Mutating an antibody Fv against an M24 family metallopeptidase

The target is an M24 family metallopeptidase from an Anaerolineae bacterium, or possibly one domain of it. The site is a largely helical surface with adjoining loops, where charged side chains surround a few hydrophobic ones.

Target sequence: MDWGCIVDGYSSDITRTFAVGEIDAESRRMYETVKLANEQGVCASGPDVLCEAVDTAARDVIDDSGYGEYFIHRTGHGLGIEGHEPPSMMQGNTEPLRPGNLFTVEPGIYIPGKGGVRIEDDIYITETGYRCLTSFTRELITVG

Starting Fv: VH: QVQLQQSGTELKKPGASVKISCKATGYTFTSYALEWIKQRPGHGLEWIGEIGPGSGSTNYNENFKGKATFTANTSSNTVYMQLSSLTSEDSAVYYCARHILSLYGVYWGQGTLVTVSA VL: DIVMTQSQKFMSTSVGDRVSVTCKASQNVNIFFAWYQEKPGQSPKTLIYSAKRRASGVPDRFTGSASGTDFTLTITNVQSEDLAEYFCQQTASDTETFGGGTKLEIK

Predicted starting complex, target first:
């Protein structure tokens, strides 16, 4: 299952705690950091942008927050029939994004003994920019 | 859009208590903490504490423990702050504020003036 | 508690000038830091979040910067509407704290 509503689904115990207004300052900082990292990765996406630049945009936020050692995976991967396809949003991938590319932006922080937060959006590259499919797709499915 | 509407000006005598309210509209009330901030001329801004409206969980600045008490009513989308044993030092403008995310800043209510005088 | 120190309580400037408002945190707050503007008769509003990021609708002449625990709000091409008090805030600890404020006067 794609985690277009990942805050509600993937980290359900952590997410439910935030959603019902539990106040734990570190969990709040983790969530806010991952949300900003996700937004920066999405906003960096576009045609001719190198895949590693998407990763850098998200990873820099998490590094600057002091949680960098807990961001233990690539920012994203391509979406297709097999689920985990190129292109990978990761350091060292200098392939440029092209119109029609479909991939995830899913930064996360995982602290042993504490918990984790991951926020995922699905991104489609257009001729001039990007489109975030997760909000669109989620809304259509919930109406059905 | 997001609005935090606070109750009106309060005039109180030393030793009394006061309860001020903050009604939130324009978002899912239980998804974000609300905080209270005190402003006196010459003292800048003092963070009083915060409440998670869904759970009722609270976190108070040590300097306001015993002075301030937060409650929430989820059916009216309203948080309350009660200040007890008022003194002239409690005379201030009090703001409620909503964390969107602390990394993105805060939406502020319009403020409530509390004046404590004999 | 983390102490946020704004060493200048008042600053005076003229339209068109460049000014810098400083804030020092007593310990590392990483990016959990914001600048607020409070104009006379108005509630505070966010200028800078996440240490360096400009809030929506804030003019480009407002810039946030950070070096270690030293934070700076720089205003270029000061305008008469910038008459306000400026506060820093940290949210890194469970007890959030504000700086004492800096009033900017326009000659």
């Amino acid at each position: 299952m794609d985690w277009g509503c990942i805050v509600d689904g993937y980290s359900s115990d952590i997410t439910r705690t935030f959603a019902v207004g539990e106040i734990d300052a570190e969990s709040r900082r983790m969530y806010e950091t991952v949300k900003l990292a996700n937004e920066q990765g999405v906003c960096a996406s576009g045609p001719d942008v190198l895949c590693e630049a998407v990763d850098t945009a998200a990873r820099d936020v998490i590094d600057d927050s002091g949680y960098g050692e807990y961001f233990i995976h690539r920012t994203g991967h391509g979406l297709g029939i097999e689920g985990h396809e190129p292109p990978s949003m990761m350091q060292g991938n200098t392939e440029p994004l092209r119109p029609g590319n479909l991939f995830t932006v899913e930064p996360g922080i995982y602290i042993p003994g504490k918990g984790g937060v991951r926020i995922e959006d699905d991104i489609y590259i257009t001729e001039t920019g990007y489109r975030c499919l997760t909000s669109f797709t989620r809304e259509l499915i919930t109406v059905g | 859009q997001v609005q935090l509407q606070q109750s009106g000006t309060e005039l109180k005598k030393p030793g009394a208590s006061v309860k001020i309210s903050c009604k939130a509209t324009g978002y899912t009330f239980t998804s974000y903490a609300l905080e209270w901030i005190k402003q006196r001329p010459g003292h800048g801004l003092e963070w009083i504490g915060e409440i998670g409206p869904g759970s009722g969980s609270t976190n108070y600045n040590e300097n306001f423990k015993g002075k301030a008490t937060f409650t929430a009513n989820t059916s009216s989308n309203t948080v309350y702050m009660q200040l007890s044993s008022l003194t002239s030092e409690d005379s201030a403008v009090y703001y409620c504020a909503r964390h969107i995310l602390s990394l993105y800043g805060v939406y502020w209510g319009q403020g409530t003036l509390v004046t404590v005088s004999a | 508690d983390i102490v946020m120190t704004q060493s200048q309580k008042f600053m005076s400037t003229s339209v068109g000038d460049r000014v810098s408002v400083t804030c020092k945190a007593s310990q590392n707050v990483n990016i959990f830091f914001a600048w607020y503007q409070e104009k006379p008769g108005q509630s505070p509003k966010t200028l800078i979040y996440s240490a360096k990021r400009r809030a929506s609708g804030v003019p480009d002449r407002f810039t946030g910067s950070a070096s270690g625990t030293d934070f700076t709000l720089t205003i270029t091409n000061v305008q008469s509407e910038d008459l306000a008090e400026y506060f820093c805030q940290q949210t890194a600890s469970d007890t959030e704290t504000f700086g004492g404020g800096t009033k900017l006067e326009i000659k």

Every structure and binding effect here is computed, not measured. Antibody residues carry H: for the heavy chain or L: for the light, target residues have no prefix, and numbering is sequential along each chain. Each step mutates the reference, the best design so far.

Step 1 combines H:G54F, L:F32W and L:D94L. L:Phe32 in CDR-L1 rests against Arg29 and Ser65, L:Asp94 grazes Ala25 and Arg29, and H:Gly54 has no lasting contact. Predicted affinity decreases sharply, and no reliable binding mode emerges. Tryptophan may fit poorly in the phenylalanine's place, but the three effects cannot be separated.

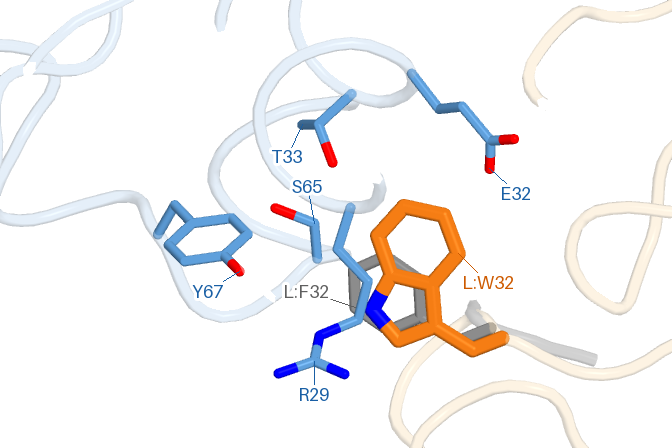
L:F32W near Arg29 and Ser65, with the old side chain gray, the new one orange and target residues blue. In every panel, a dashed line is a polar contact in that particular model; the text counts only contacts that most of the models share.

Step 2 tries H:I51L, L:N30D and L:Y49H. L:Asn30 in CDR-L1 hydrogen-bonds to the Ser65 backbone, while H:Ile51 brushes Ile23 and the framework residue L:Tyr49 brushes Leu36. The set is computed to be strongly unfavorable and leaves the Fv's placement uncertain. Aspartate lacks asparagine's hydrogen-bond donor, which may contribute.

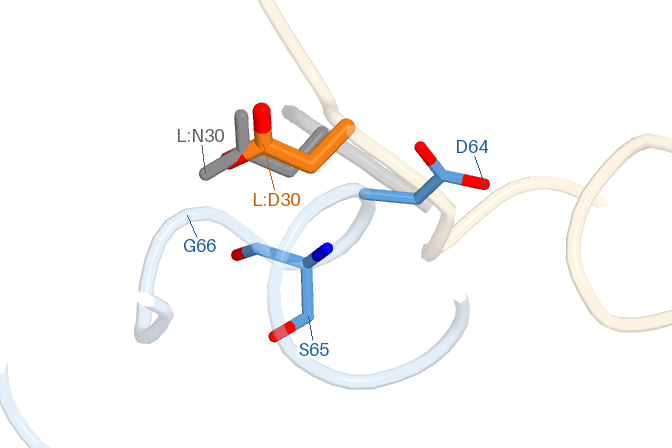
L:N30D beside Asp64, Ser65 and Gly66.

Step 3 pairs L:F32A, at the ring against Arg29 and Ser65, with L:R53L in CDR-L2, where arginine lies along Leu36 and hydrogen-bonds to Gln40. The pair is predicted to impair binding severely. No dependable complex results, perhaps because alanine covers little surface and leucine's side chain cannot hydrogen-bond.

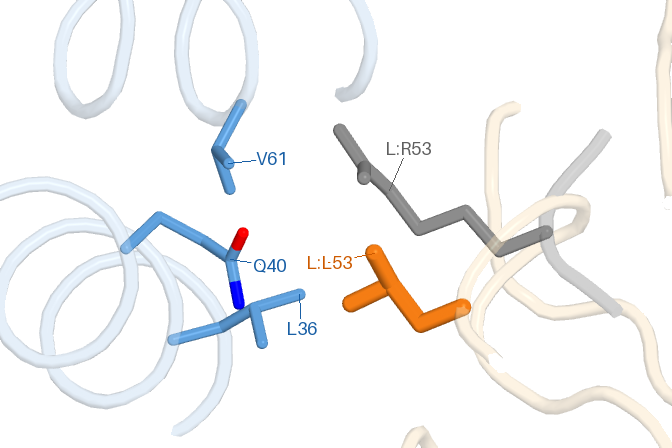
L:R53L near Leu36, Gln40 and Val61.

Step 4 makes L:N30D and L:S50A, changing the asparagine bonded to Ser65 and a serine that skims Leu36. Predicted affinity decreases. L:Ala50 still skims Leu36 and H:Leu101 gains contact with Phe18, but L:Asp30 touches Ser65 without the hydrogen bond. That loss, along with a new negative charge near Asp64, is a plausible cause.

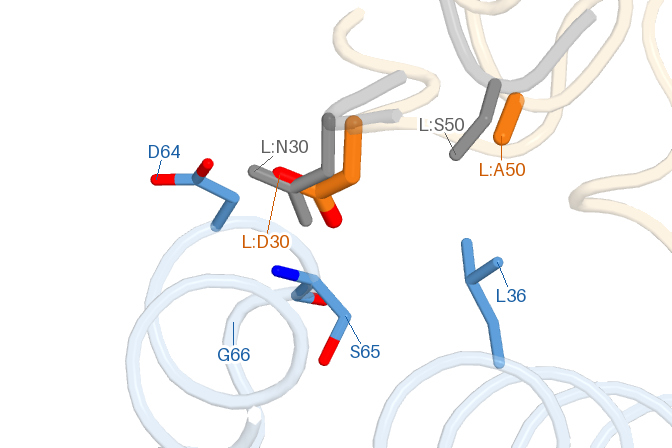
L:N30D and L:S50A with Leu36, Asp64 and Ser65.

Step 5 brings together H:T30D, L:N30D and L:F32L. H:Thr30 just reaches Ala19, and both light-chain residues contact Ser65. The result is computed to be highly unfavorable, with no settled orientation. Altering two partners of Ser65 at once may loosen the hold of CDR-L1.

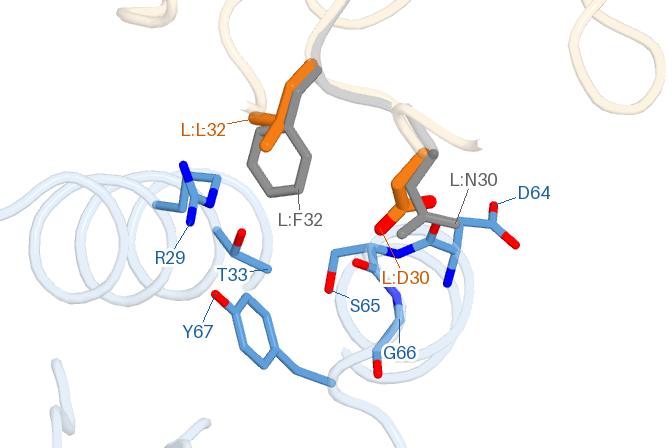
L:F32L and L:N30D overlaid on the reference pose, near Arg29, Ser65 and Tyr67.

Step 6 introduces H:N59W, L:I31L and L:R53S. H:Asn59 grazes Ile23, L:Ile31 leans on Asp64 and Ser65, and L:Arg53 covers Leu36 and Gln40. Predicted affinity decreases greatly, and the new contacts cannot be trusted. Serine may be too short to replace arginine here, though either other mutation could be responsible.

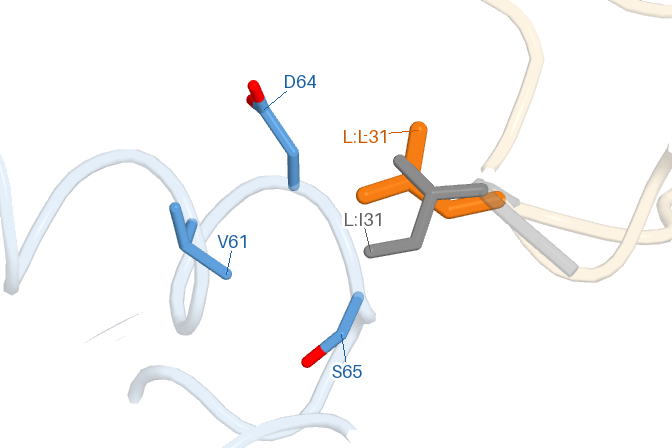
L:I31L overlaid on the reference pose, near Val61, Asp64 and Ser65.

Step 7 changes CDR-H2 with H:I51V and H:S55F, whose original residues lightly touch Ile23 and Gly21, respectively. Predicted affinity is essentially unchanged, so the starting Fv remains the reference. H:Phe55 settles against Ala19 and Val20, while H:Val51 has no lasting contact. Added contact evidently need not bring a net gain.

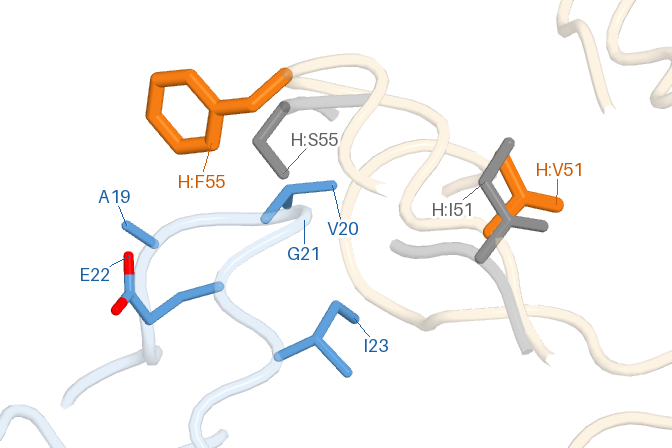
H:S55F and H:I51V along the target segment from Ala19 to Ile23.

Step 8 tests H:L101I with L:S50Y. H:Leu101 in CDR-H3 sits against Glu32 and Lys35, and L:Ser50 skims Leu36. Together they are predicted to impair binding greatly, and no clear binding mode remains. Isoleucine's branch near the backbone or tyrosine's bulk may crowd this helix.

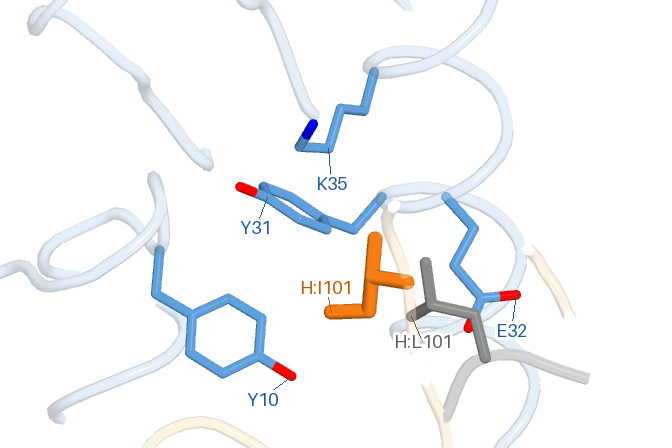
H:L101I near Tyr31, Glu32 and Lys35.

Step 9 pairs H:S102P with L:R53Y. H:Ser102 in CDR-H3 has no stable partner, whereas L:Arg53 contacts Leu36 and hydrogen-bonds to Gln40. Predicted affinity increases, and this becomes the reference. H:Pro102 meets Glu32, and L:Tyr53 covers Leu36 and Gln40 without the hydrogen bond. Arg29 gains a hydrogen bond with the L:Thr91 backbone and a salt bridge with L:Asp94. Proline may stiffen the loop, while tyrosine may offer a breadth that leucine and serine lack.

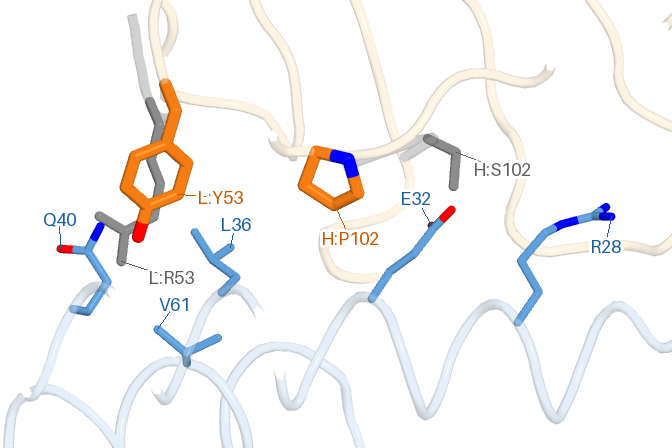
L:R53Y and H:S102P with Glu32, Leu36 and Gln40.

Step 10 combines H:S31I, H:G52I and L:T91V. H:Ser31 shares a backbone hydrogen bond with Gly21 and touches Val143, H:Gly52 grazes Gly21 and Glu22, and the L:Thr91 backbone bonds to Arg29. The trio is computed to be very unfavorable. The Fv shifts and both hydrogen bonds vanish, although H:Ile31 reaches Ile141 and L:Lys52 pairs with Asp64. Added bulk beside the Gly21 loop may force the move.

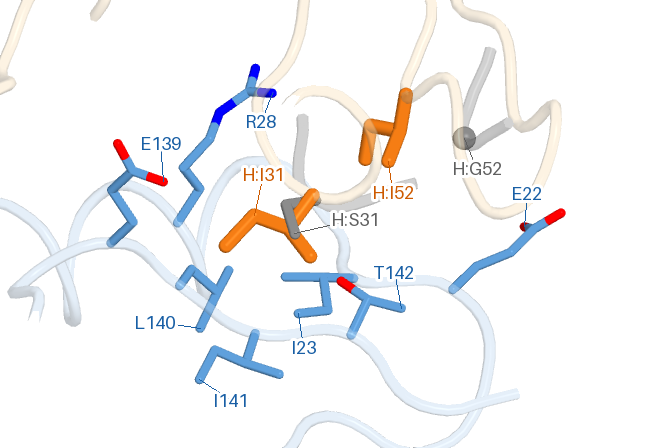
H:S31I and H:G52I near Glu22, Ile23 and Ile141.

Step 11 makes H:A33I, H:H99D and H:L103D. H:Ala33 in CDR-H1 brushes Gly21 and Arg28, while in CDR-H3, H:His99 hydrogen-bonds to Arg28 and H:Leu103 rests on Lys35. The set is predicted to improve binding and is carried forward. H:Ile33 now presses against Ile23 and Arg28, whereas the aspartates only graze Arg28 and Lys35. Elsewhere, H:Leu101 reaches Arg28, L:Phe32 reaches Glu32, and H:Tyr104 bonds to the Leu36 backbone. Isoleucine probably fills a gap, and the acids may suit their basic neighbors, but no single mutation can be credited.

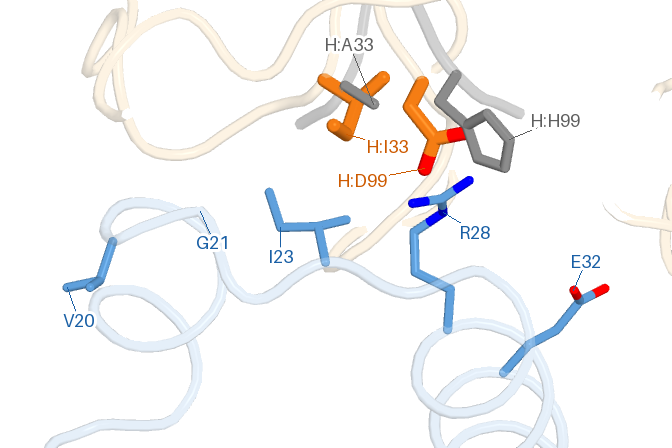
H:A33I and H:H99D with Gly21, Ile23 and Arg28.

Step 12 tries H:G54N, H:D103Q and L:S50D. H:Gly54 has no regular partner, H:Asp103 grazes Lys35, and L:Ser50 now hydrogen-bonds to Glu32. Predicted affinity decreases steeply, with no credible complex to inspect. Repulsion between L:Asp50 and Glu32 is a reasonable suspect.

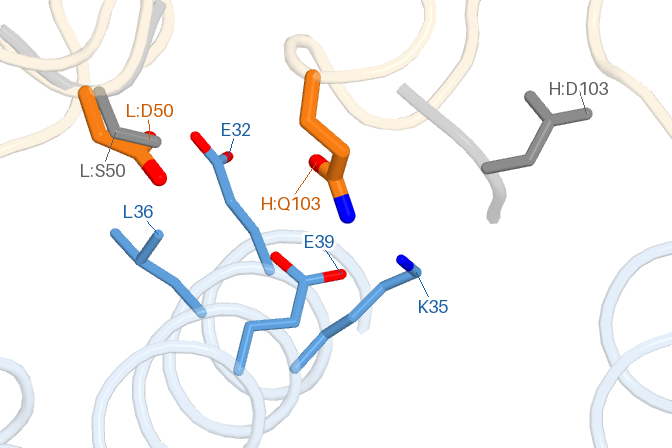
L:S50D and H:D103Q overlaid on the reference pose, near Glu32 and Lys35.

Step 13 introduces H:S31D, H:Y104R and L:A55L. H:Tyr104 bonds to the backbones of Glu32 and Leu36 and lies against Lys35 and Glu39. H:Ser31 now only skims Ala19, and L:Ala55 has no lasting contact. The combination is computed to be favorable and becomes the reference. H:Arg104 forms a salt bridge with Glu39, which may outweigh the lost hydrogen bonds and its contact with the like-charged Lys35. H:Asp31 grazes Val20 and Gly21, and L:Leu55 stays unengaged. H:Ile33 gains contact with Gly21, as does H:Glu50 with Ile23.

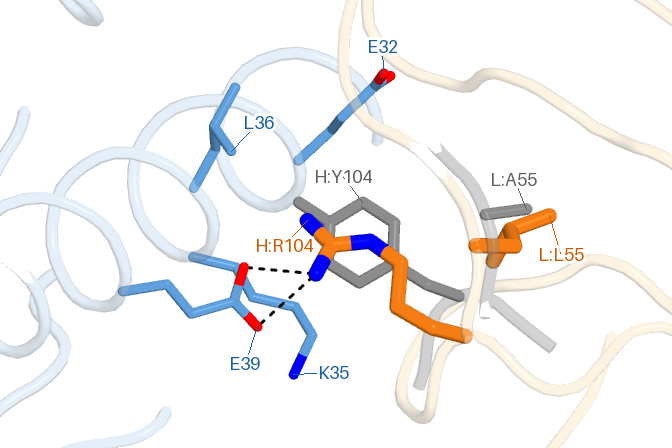
H:Y104R and L:A55L, with Lys35 and Glu39 among the target residues shown.

Step 14 combines L:F32L, L:A92P and L:S93D. L:Phe32 touches Arg29, Glu32, Ser65 and Tyr67. In CDR-L3, the L:Ala92 backbone bonds to Arg29, which L:Ser93 brushes. These mutations are predicted to impair binding severely, leaving the orientation unresolved. Leucine may not fill the ring's space, and proline may reshape the backbone that holds Arg29.

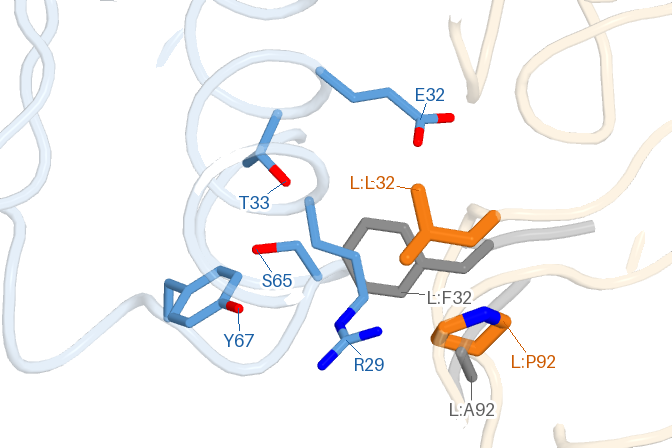
L:F32L and L:A92P overlaid on the reference pose, near Arg29, Ser65 and Tyr67.

Step 15 tests H:S57R, H:D99V and L:E96D. H:Ser57 rests on Ile23, H:Asp99 grazes Arg28, and L:Glu96 forms a salt bridge with Arg28. Predicted affinity decreases. H:Arg57 only skims Glu22, and neither H:Val99 nor L:Asp96 keeps a contact. Ile23 also loses H:Ile33 and H:Glu50, and Tyr31 loses H:Pro102. Aspartate is probably too short for the salt bridge, and arginine may disturb the fit around Ile23.

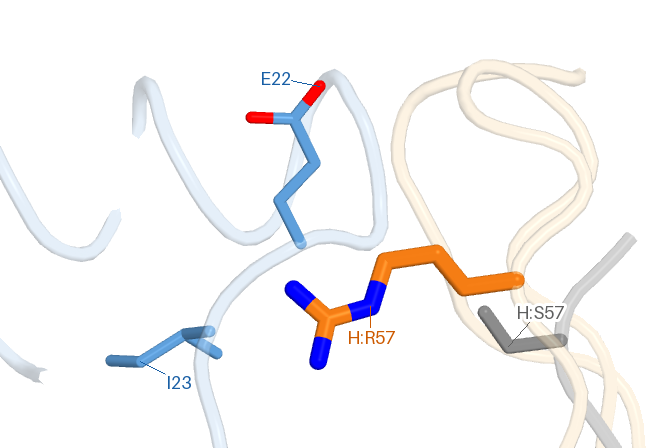
H:S57R beside Glu22 and Ile23.

The best design is the one from step 13, with a confidently modelled interface and predicted binding far better than the start. It carries H:S31D, H:A33I, H:H99D, H:S102P, H:L103D, H:Y104R, L:R53Y and L:A55L.

Final Fv: VH: QVQLQQSGTELKKPGASVKISCKATGYTFTDYILEWIKQRPGHGLEWIGEIGPGSGSTNYNENFKGKATFTANTSSNTVYMQLSSLTSEDSAVYYCARDILPDRGVYWGQGTLVTVSA VL: DIVMTQSQKFMSTSVGDRVSVTCKASQNVNIFFAWYQEKPGQSPKTLIYSAKYRLSGVPDRFTGSASGTDFTLTITNVQSEDLAEYFCQQTASDTETFGGGTKLEIK

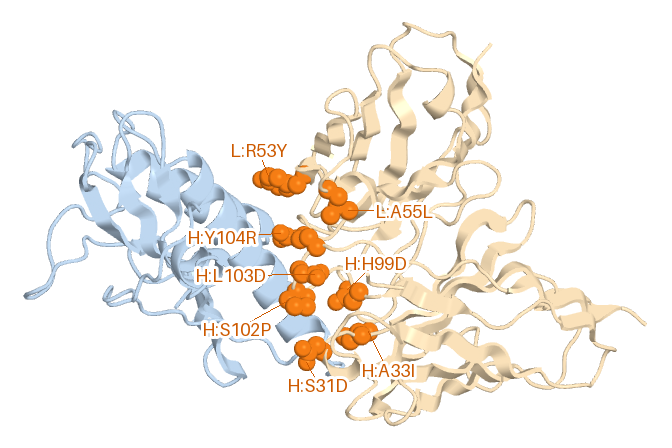
The final complex, with the target pale blue, the Fv pale orange and side chains that differ from the start as orange spheres.

The predictions favor snug packing supported by matched charges, although no mutation is tested alone. Around Ile23 and Arg28, they favor hydrophobic H:Ile33, small H:Ser57 and the long acids H:Glu50 and L:Glu96. Along the helix from Tyr31 to Gln40, they favor nonpolar H:Leu101 and H:Pro102, basic H:Arg104 facing Glu39, a small hydroxyl at L:Ser50 for Glu32, and aromatic L:Tyr53 over Leu36. Around Arg29 and Ser65, they favor keeping the amide of L:Asn30, the branched L:Ile31, the ring of L:Phe32 and the backbone bond of L:Ala92.

The predictions argue against replacing L:Phe32, putting acids in place of L:Asn30 or L:Ser50, shortening L:Glu96, and adding bulk at H:Gly52, H:Gly54 or L:Ser50.